# Designing a minibinder against a CinA family protein

Our target is a CinA family protein from Bacillota, or possibly one domain of it. The site we will look at combines a strand with neighboring helices and loops. Everything we say about structures and binding comes from computer prediction rather than measurement.

Here is the target: MVIEEKVVDYLIQKGYHIAFAESCTGGLASARIVNVPNASKVLNSSFVTYSNEAKMKFLGVKRESLEKYGAVSEQVAKEMACGVSKVADAEIGIGISGIAGPSGGTKEKPVGMVCFGIKVNQTCYTYTQYFLNKSRNEVRKESVDFVLTKLLELII

And here is our 63-residue starting binder: REFDPDKLAGIIVAPDEDDDGAAVYVAVFLDDDDRVAMEASRPVSERDRERFRRIAERALRSN

Structure prediction before any mutation:
Amino acid sequence: MVIEEKVVDYLIQKGYHIAFAESCTGGLASARIVNVPNASKVLNSSFVTYSNEAKMKFLGVKRESLEKYGAVSEQVAKEMACGVSKVADAEIGIGISGIAGPSGGTKEKPVGMVCFGIKVNQTCYTYTQYFLNKSRNEVRKESVDFVLTKLLELII
Amino acid sequence: REFDPDKLAGIIVAPDEDDDGAAVYVAVFLDDDDRVAMEASRPVSERDRERFRRIAERALRSN
Repeated sequence: MVIEEKVVDYLIQKGYHIAFAESCTGGLASARIVNVPNASKVLNSSFVTYSNEAKMKFLGVKRESLEKYGAVSEQVAKEMACGVSKVADAEIGIGISGIAGPSGGTKEKPVGMVCFGIKVNQTCYTYTQYFLNKSRNEVRKESVDFVLTKLLELII
Repeated sequence: REFDPDKLAGIIVAPDEDDDGAAVYVAVFLDDDDRVAMEASRPVSERDRERFRRIAERALRSN
């Protein structure tokens, strides 16, 4: 079984919903779940929020966090995860914010840096990964692979 | 309705209720009165259009 099938199967068993707040992945994480039969039983809606204004307005990401840590940070990814969980009424909220490239990186935050928030009920976990020397599409795909794998580790 | 690309508030992604394995992407725009305007990536039922509107309005109301 591929990873997204395992995720959907487990969420159906638990009676849980999942929602994604995506930036650099642009809907790929949500689509990965939608590809699975019966995905509508576990995913009602997700949000793609490219701008800081969208993150604030739809997900309740704090302006102060965006100013202090930047959009690509564990703090903002956490706020995206918690916000989408609340907005979508989902037990599992996932926030993904990163720099897929080819441009947009700095020395401190290089292309391939991606931050994740995973909210499971009342607990939130954060991660940072560096997908270096990868194409834009590889960074986006590997981000989705990483977050779904990590989610399974947290809920199994 | 008034459309301004700079007023894109976000994109909702959801499963298509009538086509298993397909996703609907709904661009959500705010007009000058912060009213929700939406443009879907494929045809949607009136039921789904109302559902997406409620999702967007709930998000904006909560934040």

In the starting model, binder I11 and V13 form backbone hydrogen bonds with target V48 and S46, pairing strand with strand. Binder P15 rests against target V34, S40 and L43, while the binder's helix lies across target F47, F58 and V87. A script picks the mutations, and we compare each mutant with the baseline, the best design so far. Mutations always refer to the binder.

Mutant 1. A9I with I12S likely disfavors complex formation strongly. Both sit in the first strand, where A9 touches target F58 and I12 touches target F47. The mutant has no reliable docked structure. Serine would strip nonpolar cover from F47, and branched isoleucine may fit poorly beside F58, but we cannot separate the two.

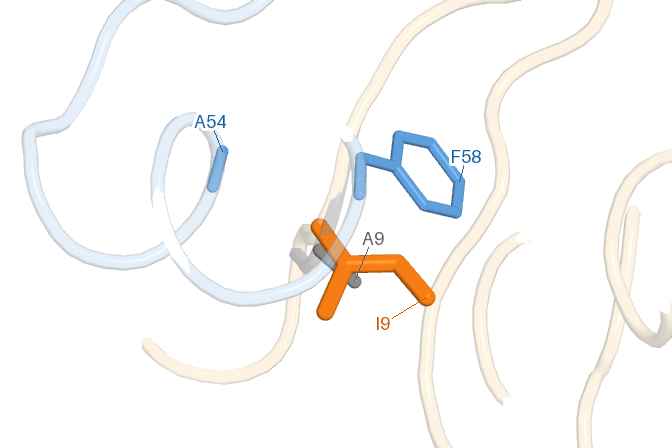
A9I beside target A54 and F58, with the old side chain gray, the new one orange and target residues blue. Each close-up shows one of several predicted models, with close polar atoms joined by dashes; a bond that most other predictions lack is treated as absent in the text.

Mutant 2. If P15F and R51H are made, binding is likely to be much poorer. We trade the compact proline against target V34, S40 and L43 for a bulky ring, and shorten the helix arginine that hydrogen-bonds to the backbone of target N44. The model cannot place this binder with confidence, and either mutation could be responsible.

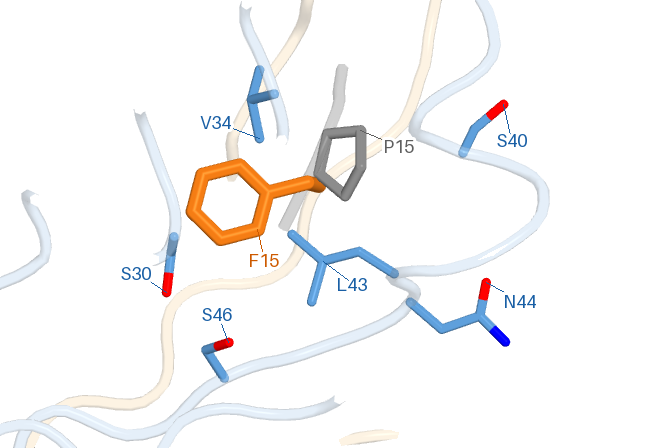
P15F with target S30, V34, S40, L43, N44 and S46.

Mutant 3. The G10A variant shows improved predicted binding. Glycine in the first strand only grazes target V48 and F58, whereas alanine packs against F58. The methyl group plausibly fills a small gap and steadies the strand. Farther away, binder D19 gains hydrogen bonds to target S40 and the N38 backbone. We carry G10A forward.

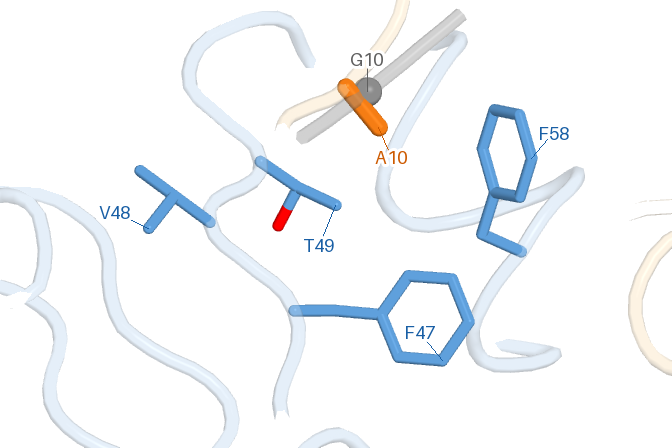
G10A among target F47, V48, T49 and F58.

Mutant 4. A56E is likely a major setback. This helix alanine lies just within reach of target F58, and with glutamate there, no convincing complex emerges. A longer, charged side chain probably fits badly at the edge of this nonpolar patch.

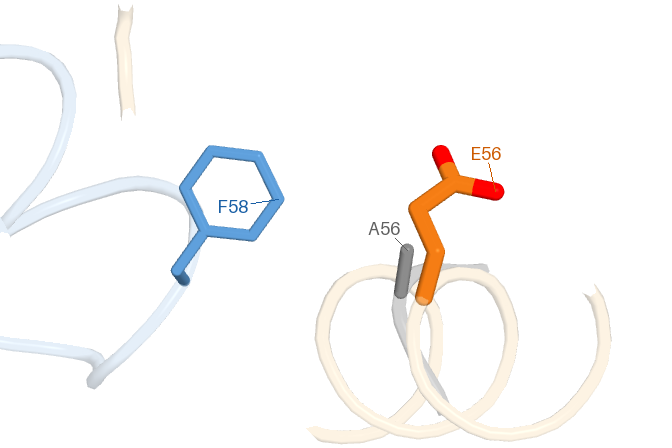
A56E next to target F58.

Mutant 5. R51T with A59V likely works heavily against complex formation. Both are in the helix, and the docking becomes uncertain. Threonine is probably too short to replace arginine's bond to target N44, and valine adds bulk where A59 meets target F58 and V87. Both new residues also branch close to the backbone, which helices tend to dislike.

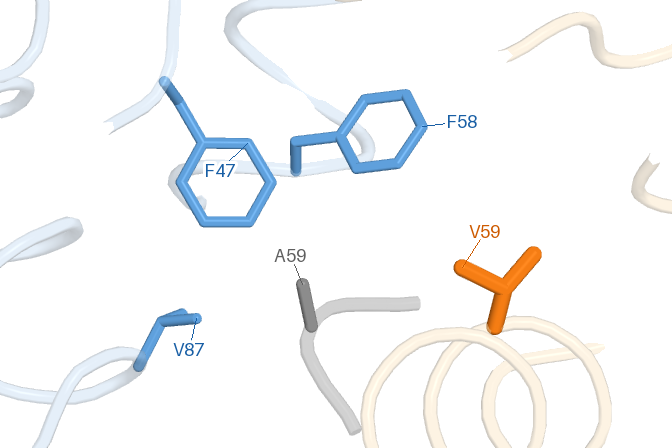
A59V, overlaid on the baseline's pose, with target F47, F58 and V87.

Mutant 6. With I12Q and A14S in the first strand, we expect far poorer binding. Q12 still touches target F47 and adds a hydrogen bond to target S45. S14 bonds to the backbone of target N44, which alanine only brushed. Meanwhile, binder D19 loses its contacts. Notice that new hydrogen bonds need not help: they may fail to repay the cost of taking polar groups out of water.

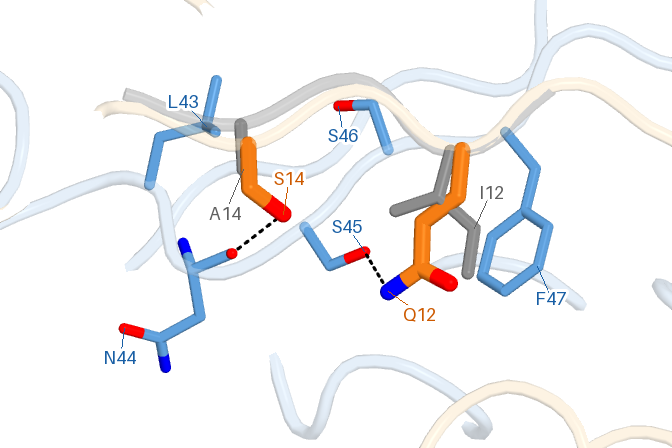
I12Q and A14S along target L43, N44, S45, S46 and F47.

Mutant 7. The A59M and N63D variant shows sharply reduced predicted binding, with no trustworthy pose. Methionine needs more room than alanine against target F58 and V87. At the binder's tip, aspartate lacks the amide donor that asparagine can offer the backbone of target F58 and G60. Both enlargements of A59 have fared badly, suggesting a tight space, though each came with another mutation.

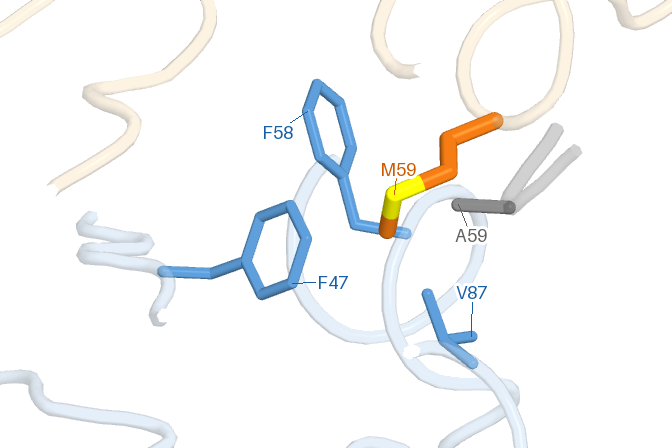
A59M facing target F47, F58 and V87.

Mutant 8. M38L with S62L is likely an improvement. Position 38, in the third strand, has no lasting target contact before or after. At the helix end, L62 gains packing and a backbone hydrogen bond with target K86, where serine had no stable contact. Leucine suits lysine's nonpolar stem, though M38L may also contribute. Binder D19's contacts disappear, so they seem dispensable. Both mutations join the baseline.

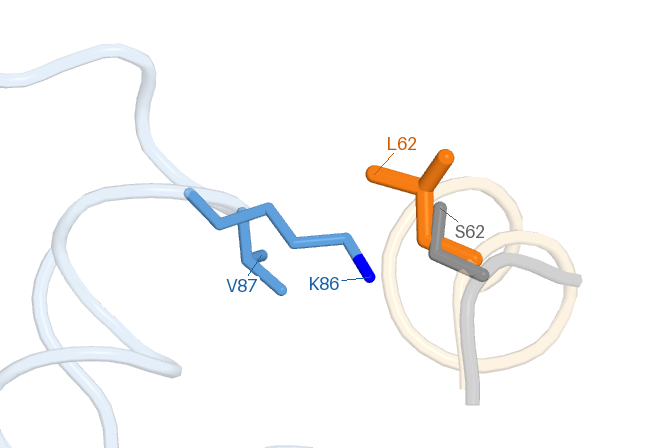
S62L beside target K86 and V87.

Mutant 9. L30F with R58I likely disfavors the complex by a wide margin. In the second strand, F30 keeps leucine's contact with target F58 and also reaches target K57, but binder D34 loses its salt bridge to that lysine. In the helix, I58 only skims target V87 and cannot replace arginine's hydrogen bond to its backbone. Either lost polar contact could matter.

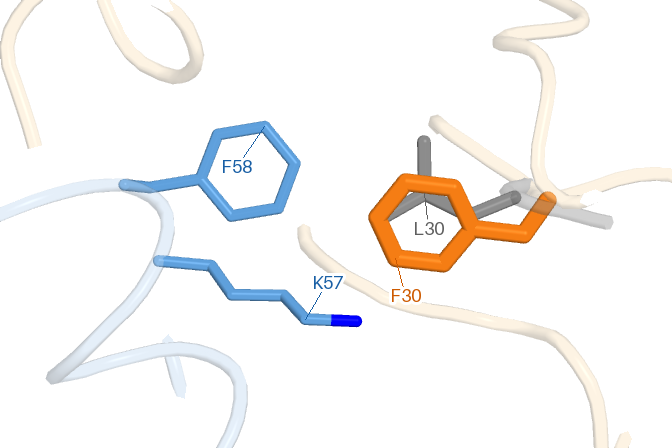
L30F with target K57 and F58.

Mutant 10. If A40P is made, binding is likely to be comparable. Neither residue holds a contact with the target from this third-strand position. Proline often disturbs strands, but here it appears tolerated. The baseline stays.

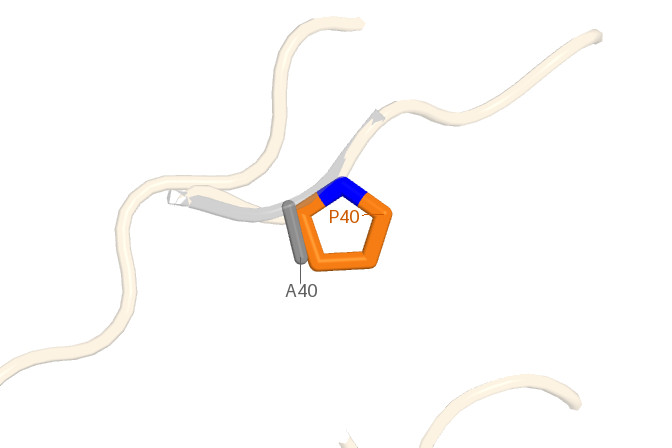
A40P, with no target residue near enough to draw.

Mutant 11. The V13L and L62Y variant is predicted to bind much less well. L13 retains the backbone pairing with target S46 and the packing on target S30, and extends to target G27. Y62 still touches target K86 but loses the backbone hydrogen bond. Leucine may fit the strand less well than valine, or tyrosine may displace the helix end.

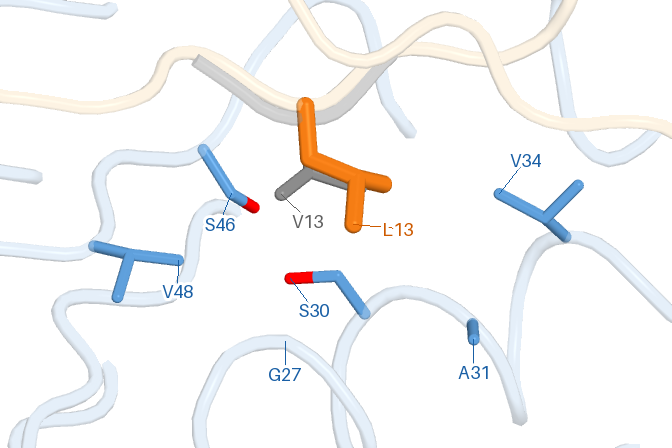
V13L among target G27, S30, A31, V34, S46 and V48.

Mutant 12. R1S with A22V is likely a step forward. Both are loop positions. Residue 1 has no persistent target contact in either form, and residue 22 only brushes target V34, whether alanine or valine. The contacts do not explain the gain. We keep both mutations.

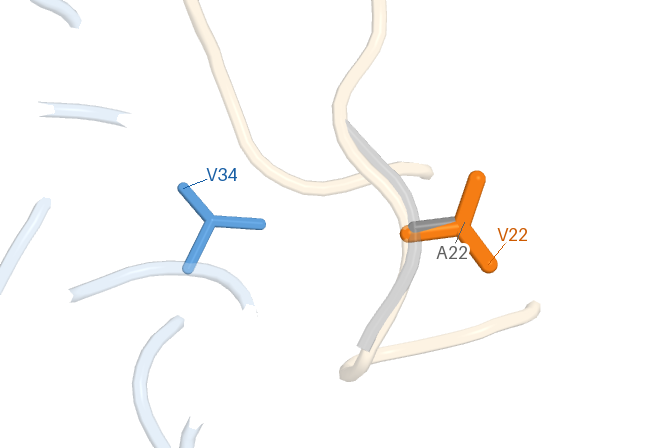
A22V near target V34.

Mutant 13. D19V likely leaves complex formation about the same. In this baseline, loop residue D19 has no stable target contact, and valine adds none. Binder D20 loses its hydrogen bond to the backbone of target N38, suggesting that this loop contributes little. We retain aspartate.

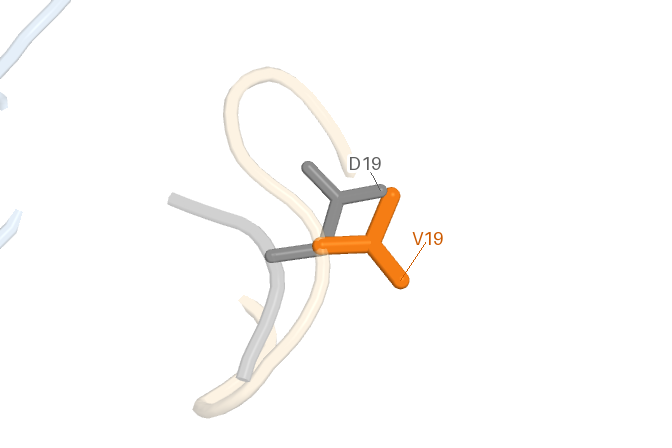
D19V, with no target residue within drawing range.

Mutant 14. If V13Q is made, binding is likely to be far poorer. The backbone pairing with target S46 survives, and glutamine touches target G27 and hydrogen-bonds to its backbone and to target S30. But valine's nonpolar packing on S30 is gone. With only one mutation, we can infer that these polar contacts are a poor substitute.

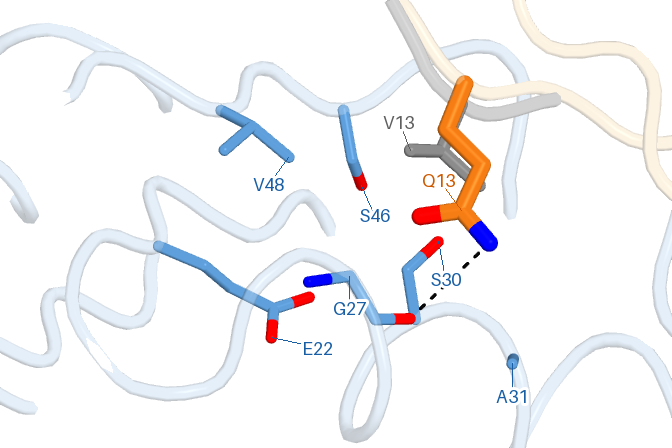
V13Q with target E22, G27, S30, A31, S46 and V48.

Mutant 15. The V13S variant shows a large drop in predicted binding. Serine also keeps the strand pairing and swaps packing on target S30 for a hydrogen bond, while binder P15 loses touch with target V34. Taken with leucine and glutamine, this suggests that the position wants valine's compact, branched, nonpolar shape.

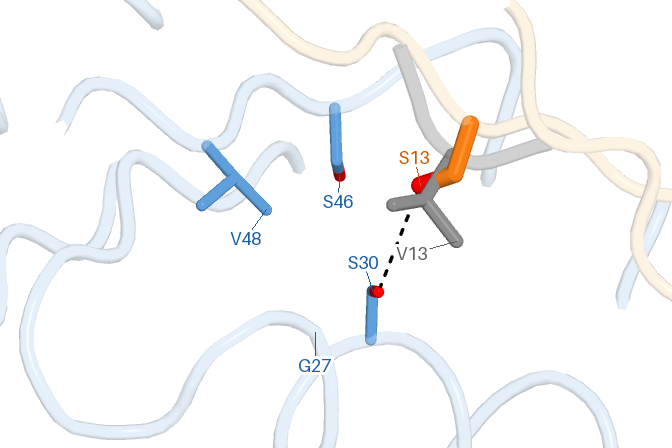
V13S with target G27, S30, S46 and V48.

Mutant 16. A9E with D48E is likely a wash. E9 keeps alanine's contact with target F58 and forms a salt bridge with target K57. However, binder D34 loses its own bridge to K57, and binder L30 leaves F58, so gains and losses may cancel. Helix position 48 stays out of steady contact. Position 9 can evidently hold more than alanine, but the baseline stands.

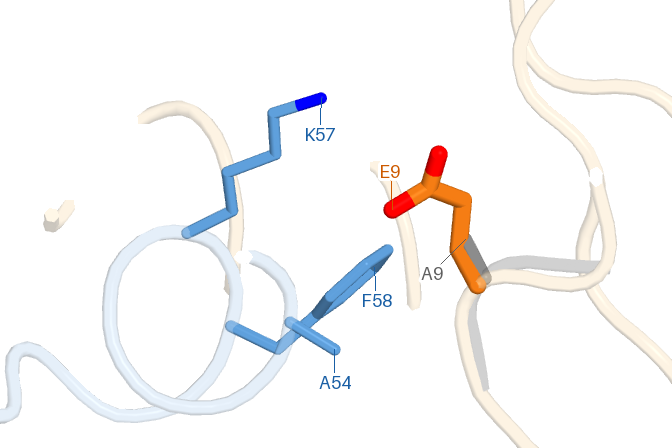
A9E beside target A54, K57 and F58.

Mutant 17. E17L likely has little effect on complex formation. This loop glutamate has no lasting target contact, and leucine merely grazes target S40, probably burying too little surface to matter. We do not keep it.

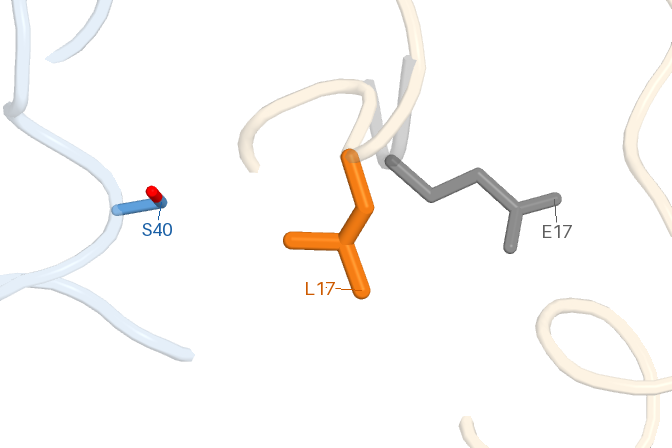
E17L near target S40.

Our best design is therefore mutant 12, carrying R1S, G10A, A22V, M38L and S62L. Its interface is modelled with confidence, and its predicted binding is far better than at the start.

Here is its sequence: SEFDPDKLAAIIVAPDEDDDGVAVYVAVFLDDDDRVALEASRPVSERDRERFRRIAERALRLN

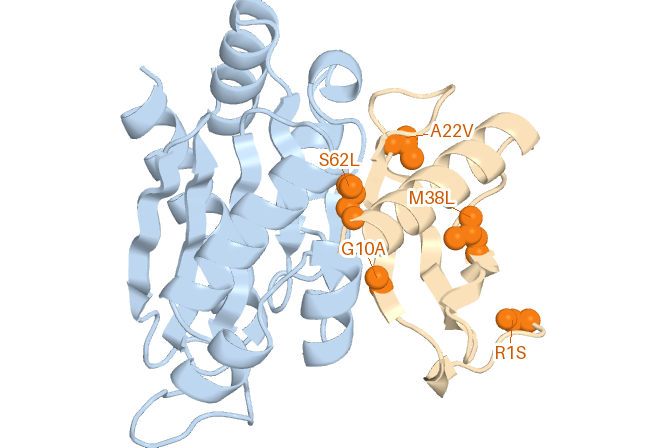
The final complex, with the target pale blue, the binder pale orange and side chains that differ from the start as orange spheres.

So what does this target want? The predictions favor a binder strand paired with target S46 and V48 through positions 13 and 11, with valine at 13, isoleucine at 12 against target F47, and proline at 15. They favor close nonpolar packing around target F58, from binder A9, A10, V28, L30, A59 and L60, with small side chains at 10, 56 and probably 59.

At the rim, they favor binder L62 against target K86, an acidic partner for target K57, and hydrogen bonds from binder R58 and N63 to the target's backbone. The evidence for these, and for positions 12 and 15, comes from paired mutations and is less certain. Binder positions 17, 19 and 40 appear tolerant.

Above all, the predictions argue against putting glutamate at 56, crowding the helix face, or trading snug nonpolar packing along the paired strand for extra hydrogen bonds.